# A minibinder against a bacterial biotin ligase

The target was biotin--[biotin carboxyl-carrier protein] ligase from Burkholderiales, an enzyme that attaches biotin to its carrier protein. The site comprised a helix near the start of the chain, the following strand and nearby loops.

Target sequence: MDQGLADLNRAAEQLWLAAQPDWPTLSVEVLPEVGSTNAHALAMGRDGARDPVVVTAWRQTAGRGRAGRQWDAQPGQTLTVSLALPLRLAEVPGGGSALSLAVGLWTAQALDKLRSGAGAHALQLKWPNDLWVDDRKLAGILIEAIQGPALAPEQRWVVIGLGLNLAGTPAALQRERTDAATGLGLALTPGQAMVAVVPALLQGLQQFEHTGFSPLRQAYAARDALLGRHVALWKHMQAPLGGATASDAEGLARGVDDHGALLVDDGRGTLIPWSIGEVSVRPRPHPL

Starting binder sequence: MTREEKIELAEEIIEELEEMIADQFKILRDTDDAEDERFKKGQEILKNILKSKFAVDDVLEALQ

Backbone model:
């Protein structure tokens, strides 16, 4: 086992120890290699898991993003982690669909504590599931849920996947895409990033089931990468490469509402709410 | 004892503690009931083994 995998194992031990006061049944799994940490955690739920689990992998070979997109990960340069647990999503005030926004917020807050005083640009949130720095994707969040056989009927096995770039875009991934990955700008190992971020997610989740997104809305707005910008929206959850495909809607982004819907002003005097899962969205220069 | 001999001994101790940690994690994962007194004892054992390993890690870091 190389030093990088050993460092990730040590971080898992540190995480387990730190979590014990509030999460006594939490387990942390480190996989040398896996197709997808989300897929692994989903399989645990289908196999009857009912206690919280963190799954991280040194190498992920088939990483998943929203809308069938692939998440590119390189060992040592990317944290790939899934947190899975039972949640009563239907009982979340305002609905559970805004969980991705909450996870993004808690992740950005945790990372900014590490970056404080570094002169780096503040971490931003790109609705509904990305972290950005300088309009470049730093991290992606993928939330999946199933009904677990060991869970109560009102519970779901929820898997929260996080892919976080710790270094710049690898040279082998040179692409002509607006979503080119960027690193955090700090020399962090995947284990160090995990120990910084996952406790913040666990802490936030203790309240989210009871309070929903509404109390987080103002803090989210302070990091909203789209707020006040002209945006283009595509139904079917895919933004085109190269910019040739006409958008399905455009307008000024006016933030998110208490349910986590993106509010867009199309110039006709009303705000149009777009739900998480309906559209892909990108900022775009307003013609003329 | 030389500095290199202390480093080698610390590494051996860490290896043995890692075996104990792996075994204890397996015991906890195989226990179904967090309210079980044996589960609670197993958690305390694991906490202490981990603290011991991290203390030896600190010694090893200082020797380098």
């Amino acid at each position: 086992m190389d030093q990088g995998l050993a460092d990730l194992n040590r971080a898992a031990e540190q995480l387990w120890l730190a979590a014990q006061p509030d999460w006594p049944t939490l387990s942390v799994e480190v996989l040398p290699e896996v197709g997808s940490t989300n897929a692994h955690a989903l399989a645990m739920g289908r196999d009857g898991a009912r206690d919280p689990v963190v799954v991280t992998a040194w190498r992920q070979t088939a990483g998943r993003g929203r809308a069938g997109r692939q998440w590119d990960a390189q060992p040592g340069q990317t944290l790939t982690v899934s947190l899975a647990l039972p949640l009563r999503l239907a009982e979340v005030p305002g609905g559970g669909s805004a969980l991705s926004l909450a996870v993004g917020l808690w992740t950005a807050q945790a990372l900014d504590k590490l970056r404080s005083g570094a002169g780096a640009h503040a971490l931003q949130l790109k609705w509904p599931n990305d972290l950005w720095v300088d309009d470049r994707k730093l991290a992606g969040i993928l939330i999946e849920a199933i009904q677990g056989p060991a869970l109560a009927p009102e519970q779901r096995w929820v898997v929260i996947g996080l892919g976080l770039n710790l270094a710049g875009t690898p040279a082998a991934l040179q692409r002509e895409r607006t979503d080119a990955a960027t690193g955090l700008g700090l020399a962090l190992t995947p284990g160090q990033a995990m120990v910084a971020v996952v406790p913040a997610l666990l802490q936030g989740l203790q309240q989210f089931e009871h309070t929903g997104f509404s109390p987080l809305r103002q803090a989210y707005a302070a990091r909203d990468a789209l707020l006040g910008r002209h945006v283009a929206l595509w139904k079917h959850m895919q933004a085109p490469l190269g910019g040739a495909t006409a958008s399905d809607a455009e307008g000024l982004a006016r933030g998110v509402d208490d349910h986590g819907a993106l509010l867009v002003d199309d110039g006709r005097g009303t705000l149009i709410p777009w739900s998480i899962g309906e559209v892909s969205v990108r900022p775009r220069p307003h013609p003329l | 004892m030389t500095r290199e001999e202390k480093i080698e001994l610390a590494e051996e101790i860490i290896e043995e503690l890692e075996e104990m940690i792996a075994d204890q994690f397996k015991i906890l994962r195989d226990t179904d009931d967090a309210e079980d007194e044996r589960f609670k004892k197993g958690q305390e054992i694991l906490k202490n083994i981990l603290k011991s390993k991290f203390a030896v890690d600190d010694v090893l870091e200082a020797l380098q």

The target helix presented charged Arg10 and Glu13 beside hydrophobic Trp16 and Leu17. A loop bearing Pro24 and Thr25 led into the strand at Ser27, and another loop supplied Arg50 and Asp51. The 64-residue binder faced this surface with two helices and their connecting loop.

Nothing was measured in a laboratory: structures and outcomes alike were computed.

## The aromatic residues and their surroundings

In trial 1, the model suggested that aspartate in place of the binder's Phe54 left affinity lower than in the starting design. From the second helix, phenylalanine had rested against the target's Arg10, Glu13, Gln14 and Leu17. The variant could not be placed reliably, but a short acid was presumably a poor match for Leu17 and the negative Glu13.

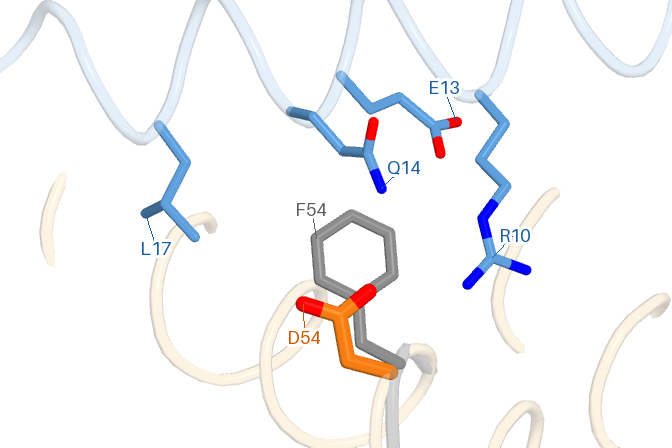
Aspartate (orange) in place of Phe54 (gray), laid onto the earlier pose, with target Arg10, Glu13, Gln14 and Leu17 in blue. In every panel, a dashed line is a polar contact in that particular model; a bond that most other predictions lack is treated as absent in the text.

Trial 2 put glutamate in place of Phe25, in the binder's first helix, and on this prediction binding would be weaker. The ring had lain against the target's Trp16. No dependable pose emerged, so the cost of trading an aromatic contact for a charge remained an inference.

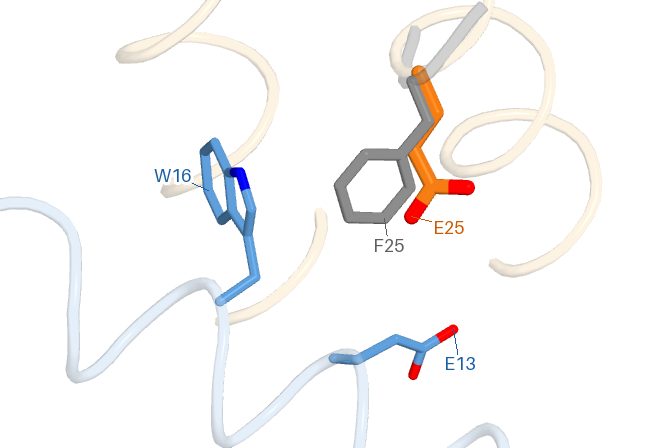
Glutamate in place of Phe25, laid onto the earlier pose, with target Glu13 and Trp16.

Trial 3 combined serine in place of Phe25 with glycine in place of Ala34, and the model estimated that binding diminished. Serine offered little to cover the target's Trp16, while alanine, in the binder's loop, had only grazed target Thr25. The missing ring seemed the likelier cause, but the pose was uncertain and the two effects could not be separated.

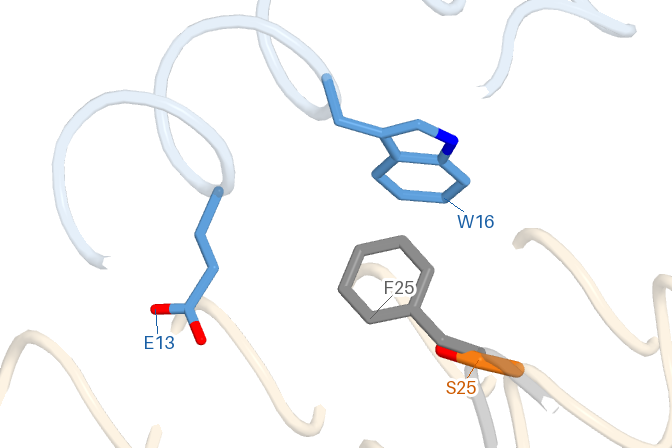
Serine in place of Phe25, with target Glu13 and Trp16.

With serine in place of Ala34 and asparagine in place of Lys47, trial 4 had lower predicted affinity than the start. Lys47, on the binder's second helix, had leaned on the target's Leu17. Lysine's long carbon chain can act as a hydrophobic surface, which asparagine largely lacks. Without a reliable pose, however, either substitution could have been responsible.

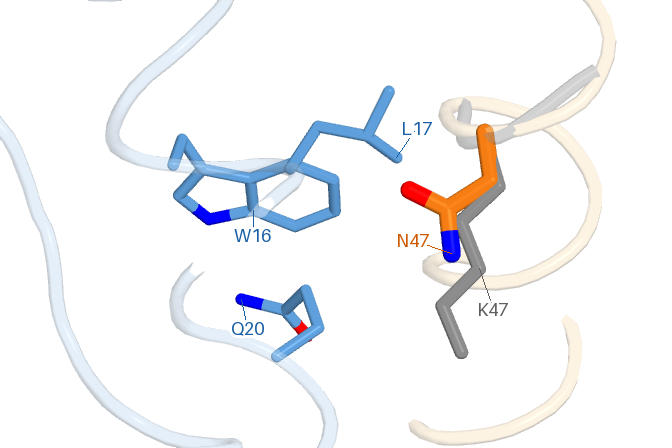
Asparagine in place of Lys47, laid onto the earlier pose, with target Trp16, Leu17 and Gln20.

Consider trial 5, threonine in place of Phe54. It was predicted to hurt binding, and the binder's placement was again unresolved. Threonine is neutral, so charge alone could not explain both losses at this position. Like aspartate, it was probably too small to span the target helix from Arg10 to Leu17.

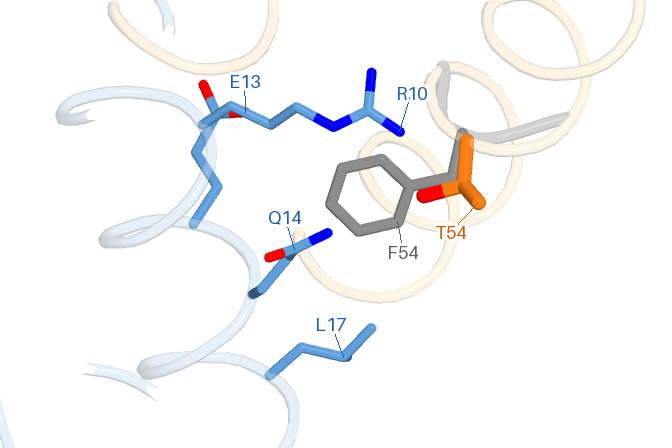
Threonine in place of Phe54, laid onto the earlier pose, with target Arg10, Glu13, Gln14 and Leu17.

In trial 6, the model suggested that tryptophan in place of Phe54 left affinity higher than before. Tryptophan kept the packing against target Glu13, Gln14 and Leu17, though not Arg10 in this pose, and added a hydrogen bond to Glu13. A broad ring with an NH donor apparently suited this partly polar patch. Elsewhere, the binder's Glu18 gained a hydrogen bond to target Asn9, and its Phe25 and Arg29 reached target Ser27. This became the best design so far.

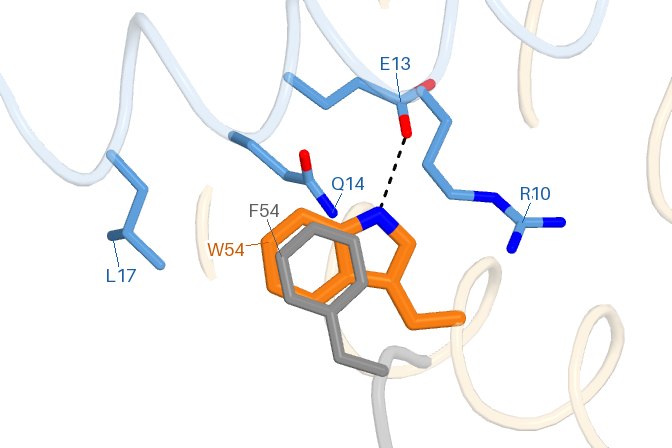
Tryptophan in place of Phe54, with target Arg10, Glu13, Gln14 and Leu17.

Trial 7 put leucine in place of Phe25 and phenylalanine in place of Lys53, which on this prediction would make binding far weaker than in the Trp54 design. Phe25 had touched target Trp16 and Ser27, while Lys53, on the second helix, had formed a salt bridge with target Glu13. The variant had no trustworthy pose, and the lost ring at 25, the lost charge at 53 or both might have mattered.

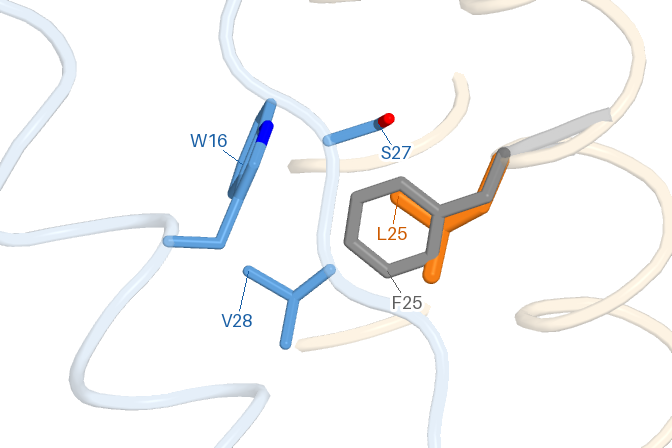
Leucine in place of Phe25, laid onto the earlier pose, with target Trp16, Ser27 and Val28.

For trial 8, arginine in place of Ala34 and histidine in place of Phe39, the model estimated diminished binding. Arginine met target Thr25 more fully than alanine had and made a salt bridge with target Asp51. Histidine, on the second helix, kept phenylalanine's contact with Thr25. These contacts did not explain the decline.

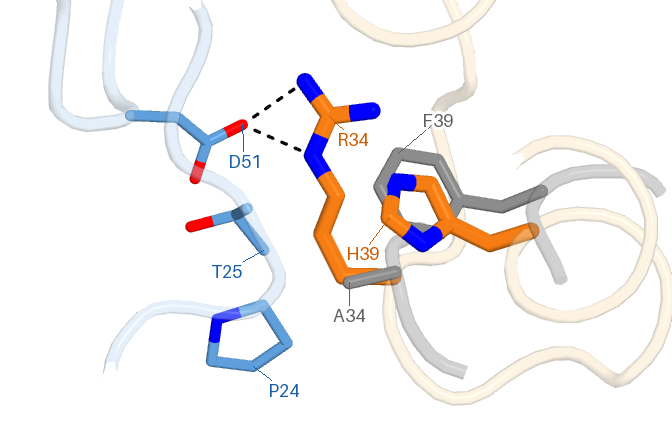
Arginine in place of Ala34 and histidine in place of Phe39, with target Pro24, Thr25 and Asp51.

## The charges facing the target helix

With glutamine in place of Glu18, trial 9 improved predicted affinity over the best design so far. This first-helix glutamate had hydrogen-bonded to target Asn9 but sat near the negative charge of target Glu13. Glutamine, similar in size but neutral, only brushed Asn9. Relief of repulsion seemed to outweigh the lost hydrogen bond, and Gln18 was carried forward with Trp54.

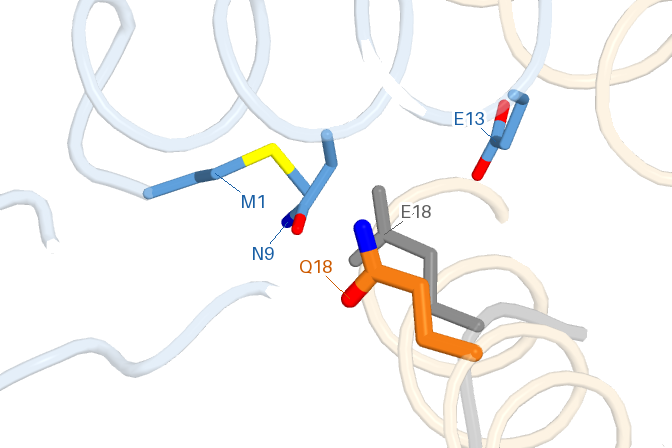
Glutamine in place of Glu18, with target Met1, Asn9 and Glu13.

Take trial 10, alanine in place of Lys53. It was predicted to hurt binding severely. Lysine had both lain along target Glu13 and paired with its charge, and without it the model found no convincing pose. Phenylalanine in trial 7 had also removed this charge, so both results were consistent with Glu13 favoring a positive partner.

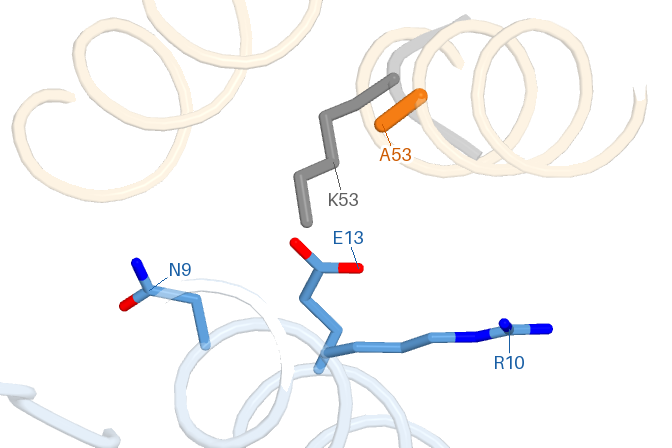
Alanine in place of Lys53, with target Asn9, Arg10 and Glu13.

In trial 11, the model suggested that serine in place of Lys47 and methionine in place of Asp57 left affinity far lower. Lysine had covered target Trp16 and Leu17, whereas serine scarcely reached Leu17. Further along the second helix, methionine replaced a salt bridge to target Arg10 with simple packing. The binder's Ile14, Phe25 and Arg29 also lost contact with target Met1, Ser27 and Met44, respectively. As in trial 4, shortening Lys47 was a plausible cause but was not isolated.

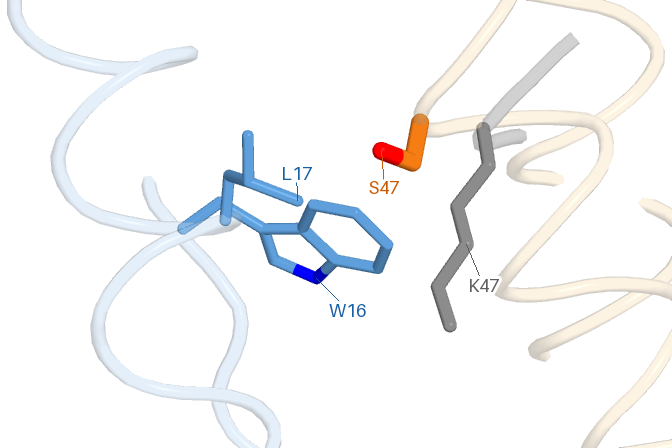
Serine in place of Lys47, with target Trp16 and Leu17.

## The binder's loop and the helices on either side

Trial 12 put glycine in place of Asp32, in the binder's loop, and on this prediction binding would be stronger. Aspartate had held target Arg50 through a salt bridge and a backbone hydrogen bond, while glycine merely skimmed target Asp51. However, the binder's Ala34 and Phe39 now settled against target Pro24, perhaps because glycine allows backbone angles that other residues resist. Gly32 was kept.

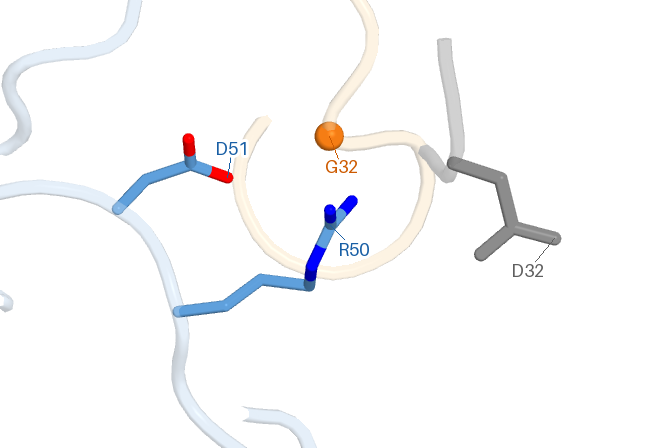
Glycine in place of Asp32, with target Arg50 and Asp51.

With glutamate in place of Asp57, trial 13 roughly retained the predicted affinity of the best design so far. The longer acid preserved the salt bridge to target Arg10 without crowding target Glu13. The binder's Gln18 gained contacts with target Asn9 and Glu13, and its Phe25 with target Val28, but its Lys53 lost packing against Glu13. These shifts may have offset one another, and Asp57 stayed.

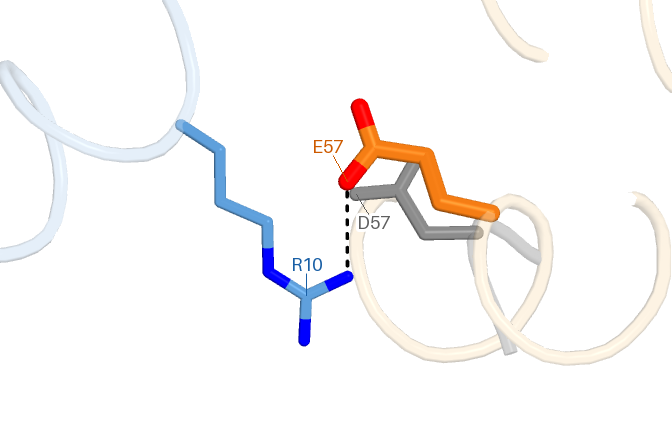
Glutamate in place of Asp57, with target Arg10.

Trial 14 paired isoleucine in place of Thr31 with valine in place of Leu50, and the model estimated that this boosted binding. At the end of the first helix, threonine had made no lasting contact, whereas isoleucine formed a backbone hydrogen bond to target Arg50. On the second helix, valine kept leucine's contact with target Glu13 but gave up Trp16. The binder's Phe25 also reached target Val28. The helices may have seated better, although neither substitution could be credited alone. Both were carried forward.

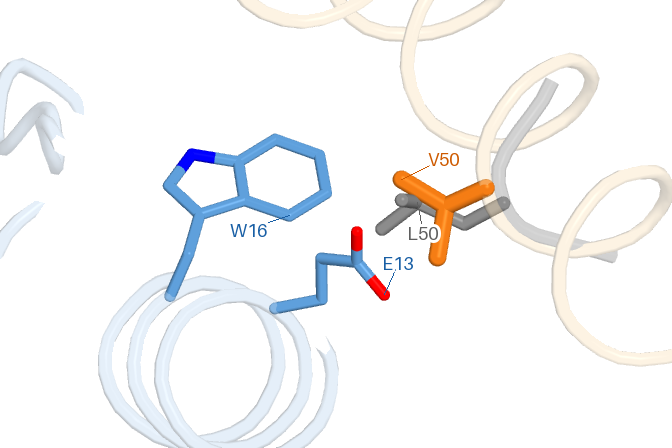
Valine in place of Leu50, with target Glu13 and Trp16.

Consider trial 15, leucine in place of Asp57. It made essentially no difference to predicted binding. Leucine gave up the salt bridge and only grazed target Arg10 and Met1. The binder's Leu60 gained contact with Met1, while its Lys53 lost packing against target Glu13. Removing an acid near Glu13 may have compensated for the bridge, and Asp57 was retained.

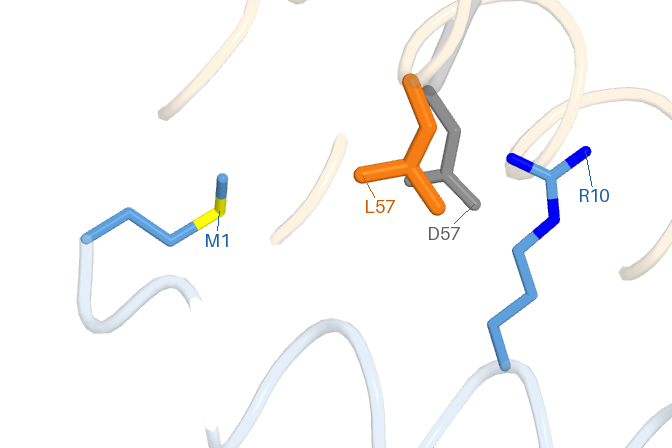
Leucine in place of Asp57, with target Met1 and Arg10.

In trial 16, the model suggested that tryptophan in place of Gly32 left affinity far lower. Glycine had lightly touched target Thr25, Arg50 and Asp51, but tryptophan found no stable partner. Although the binder's Lys47 reached target Gln20, its Glu11 and Ile14 lost target Met1, and its Phe25 lost target Ser27. Together with trial 12, this suggested that the loop benefited from a small, flexible residue.

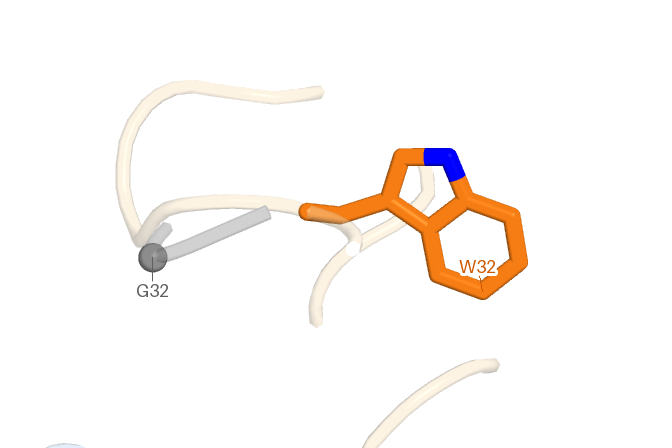
Tryptophan in place of Gly32, with the old binder laid onto the new pose.

Trial 17 put asparagine in place of Phe25, and on this prediction binding would be weaker. The ring had spanned target Trp16, Ser27 and Val28, while asparagine barely reached the latter two. Hydrogen bonds from the binder's Arg29 to target Ser27 and from its Ile31 to target Arg50 also disappeared. The ring probably helped to position its neighbors as well as filling the patch.

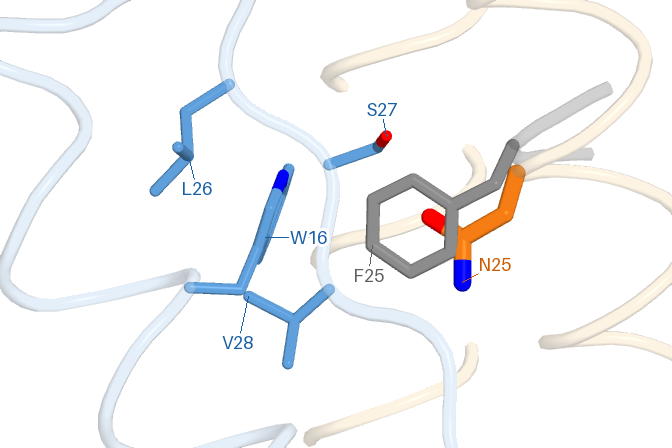
Asparagine in place of Phe25, with target Trp16, Leu26, Ser27 and Val28.

## The whole interface

The best design overall came from trial 14. It carried Gln18, Ile31, Gly32, Val50 and Trp54, and its predicted binding was far better than that of the start, with a confidently modelled interface.

Final binder sequence: MTREEKIELAEEIIEELQEMIADQFKILRDIGDAEDERFKKGQEILKNIVKSKWAVDDVLEALQ

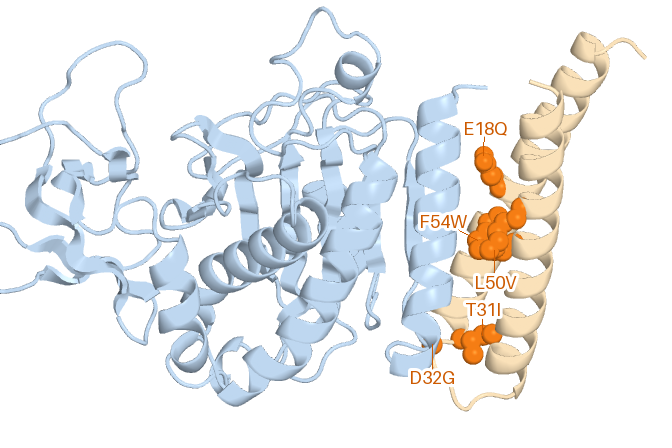
The final complex, with the target pale blue, the binder pale orange and side chains that differ from the start as orange spheres.

The predictions favored two aromatic anchors on the binder: tryptophan at 54 against the target helix, and phenylalanine at 25 across target Trp16, Ser27 and Val28. Around target Glu13, they favored a positive lysine at binder position 53 and a neutral glutamine over an acid at 18. In the binder's loop, they preferred glycine at 32.

Support for the binder's long Lys47 over target Trp16 and Leu17, and for its Ile31 and Val50, came only from paired substitutions. Binder position 57 was tolerant, accepting aspartate, glutamate or leucine. The predictions argued against small or acidic residues at either anchor, removal of Lys53 and bulk at 32, and they showed that an extra salt bridge did not by itself make a better design.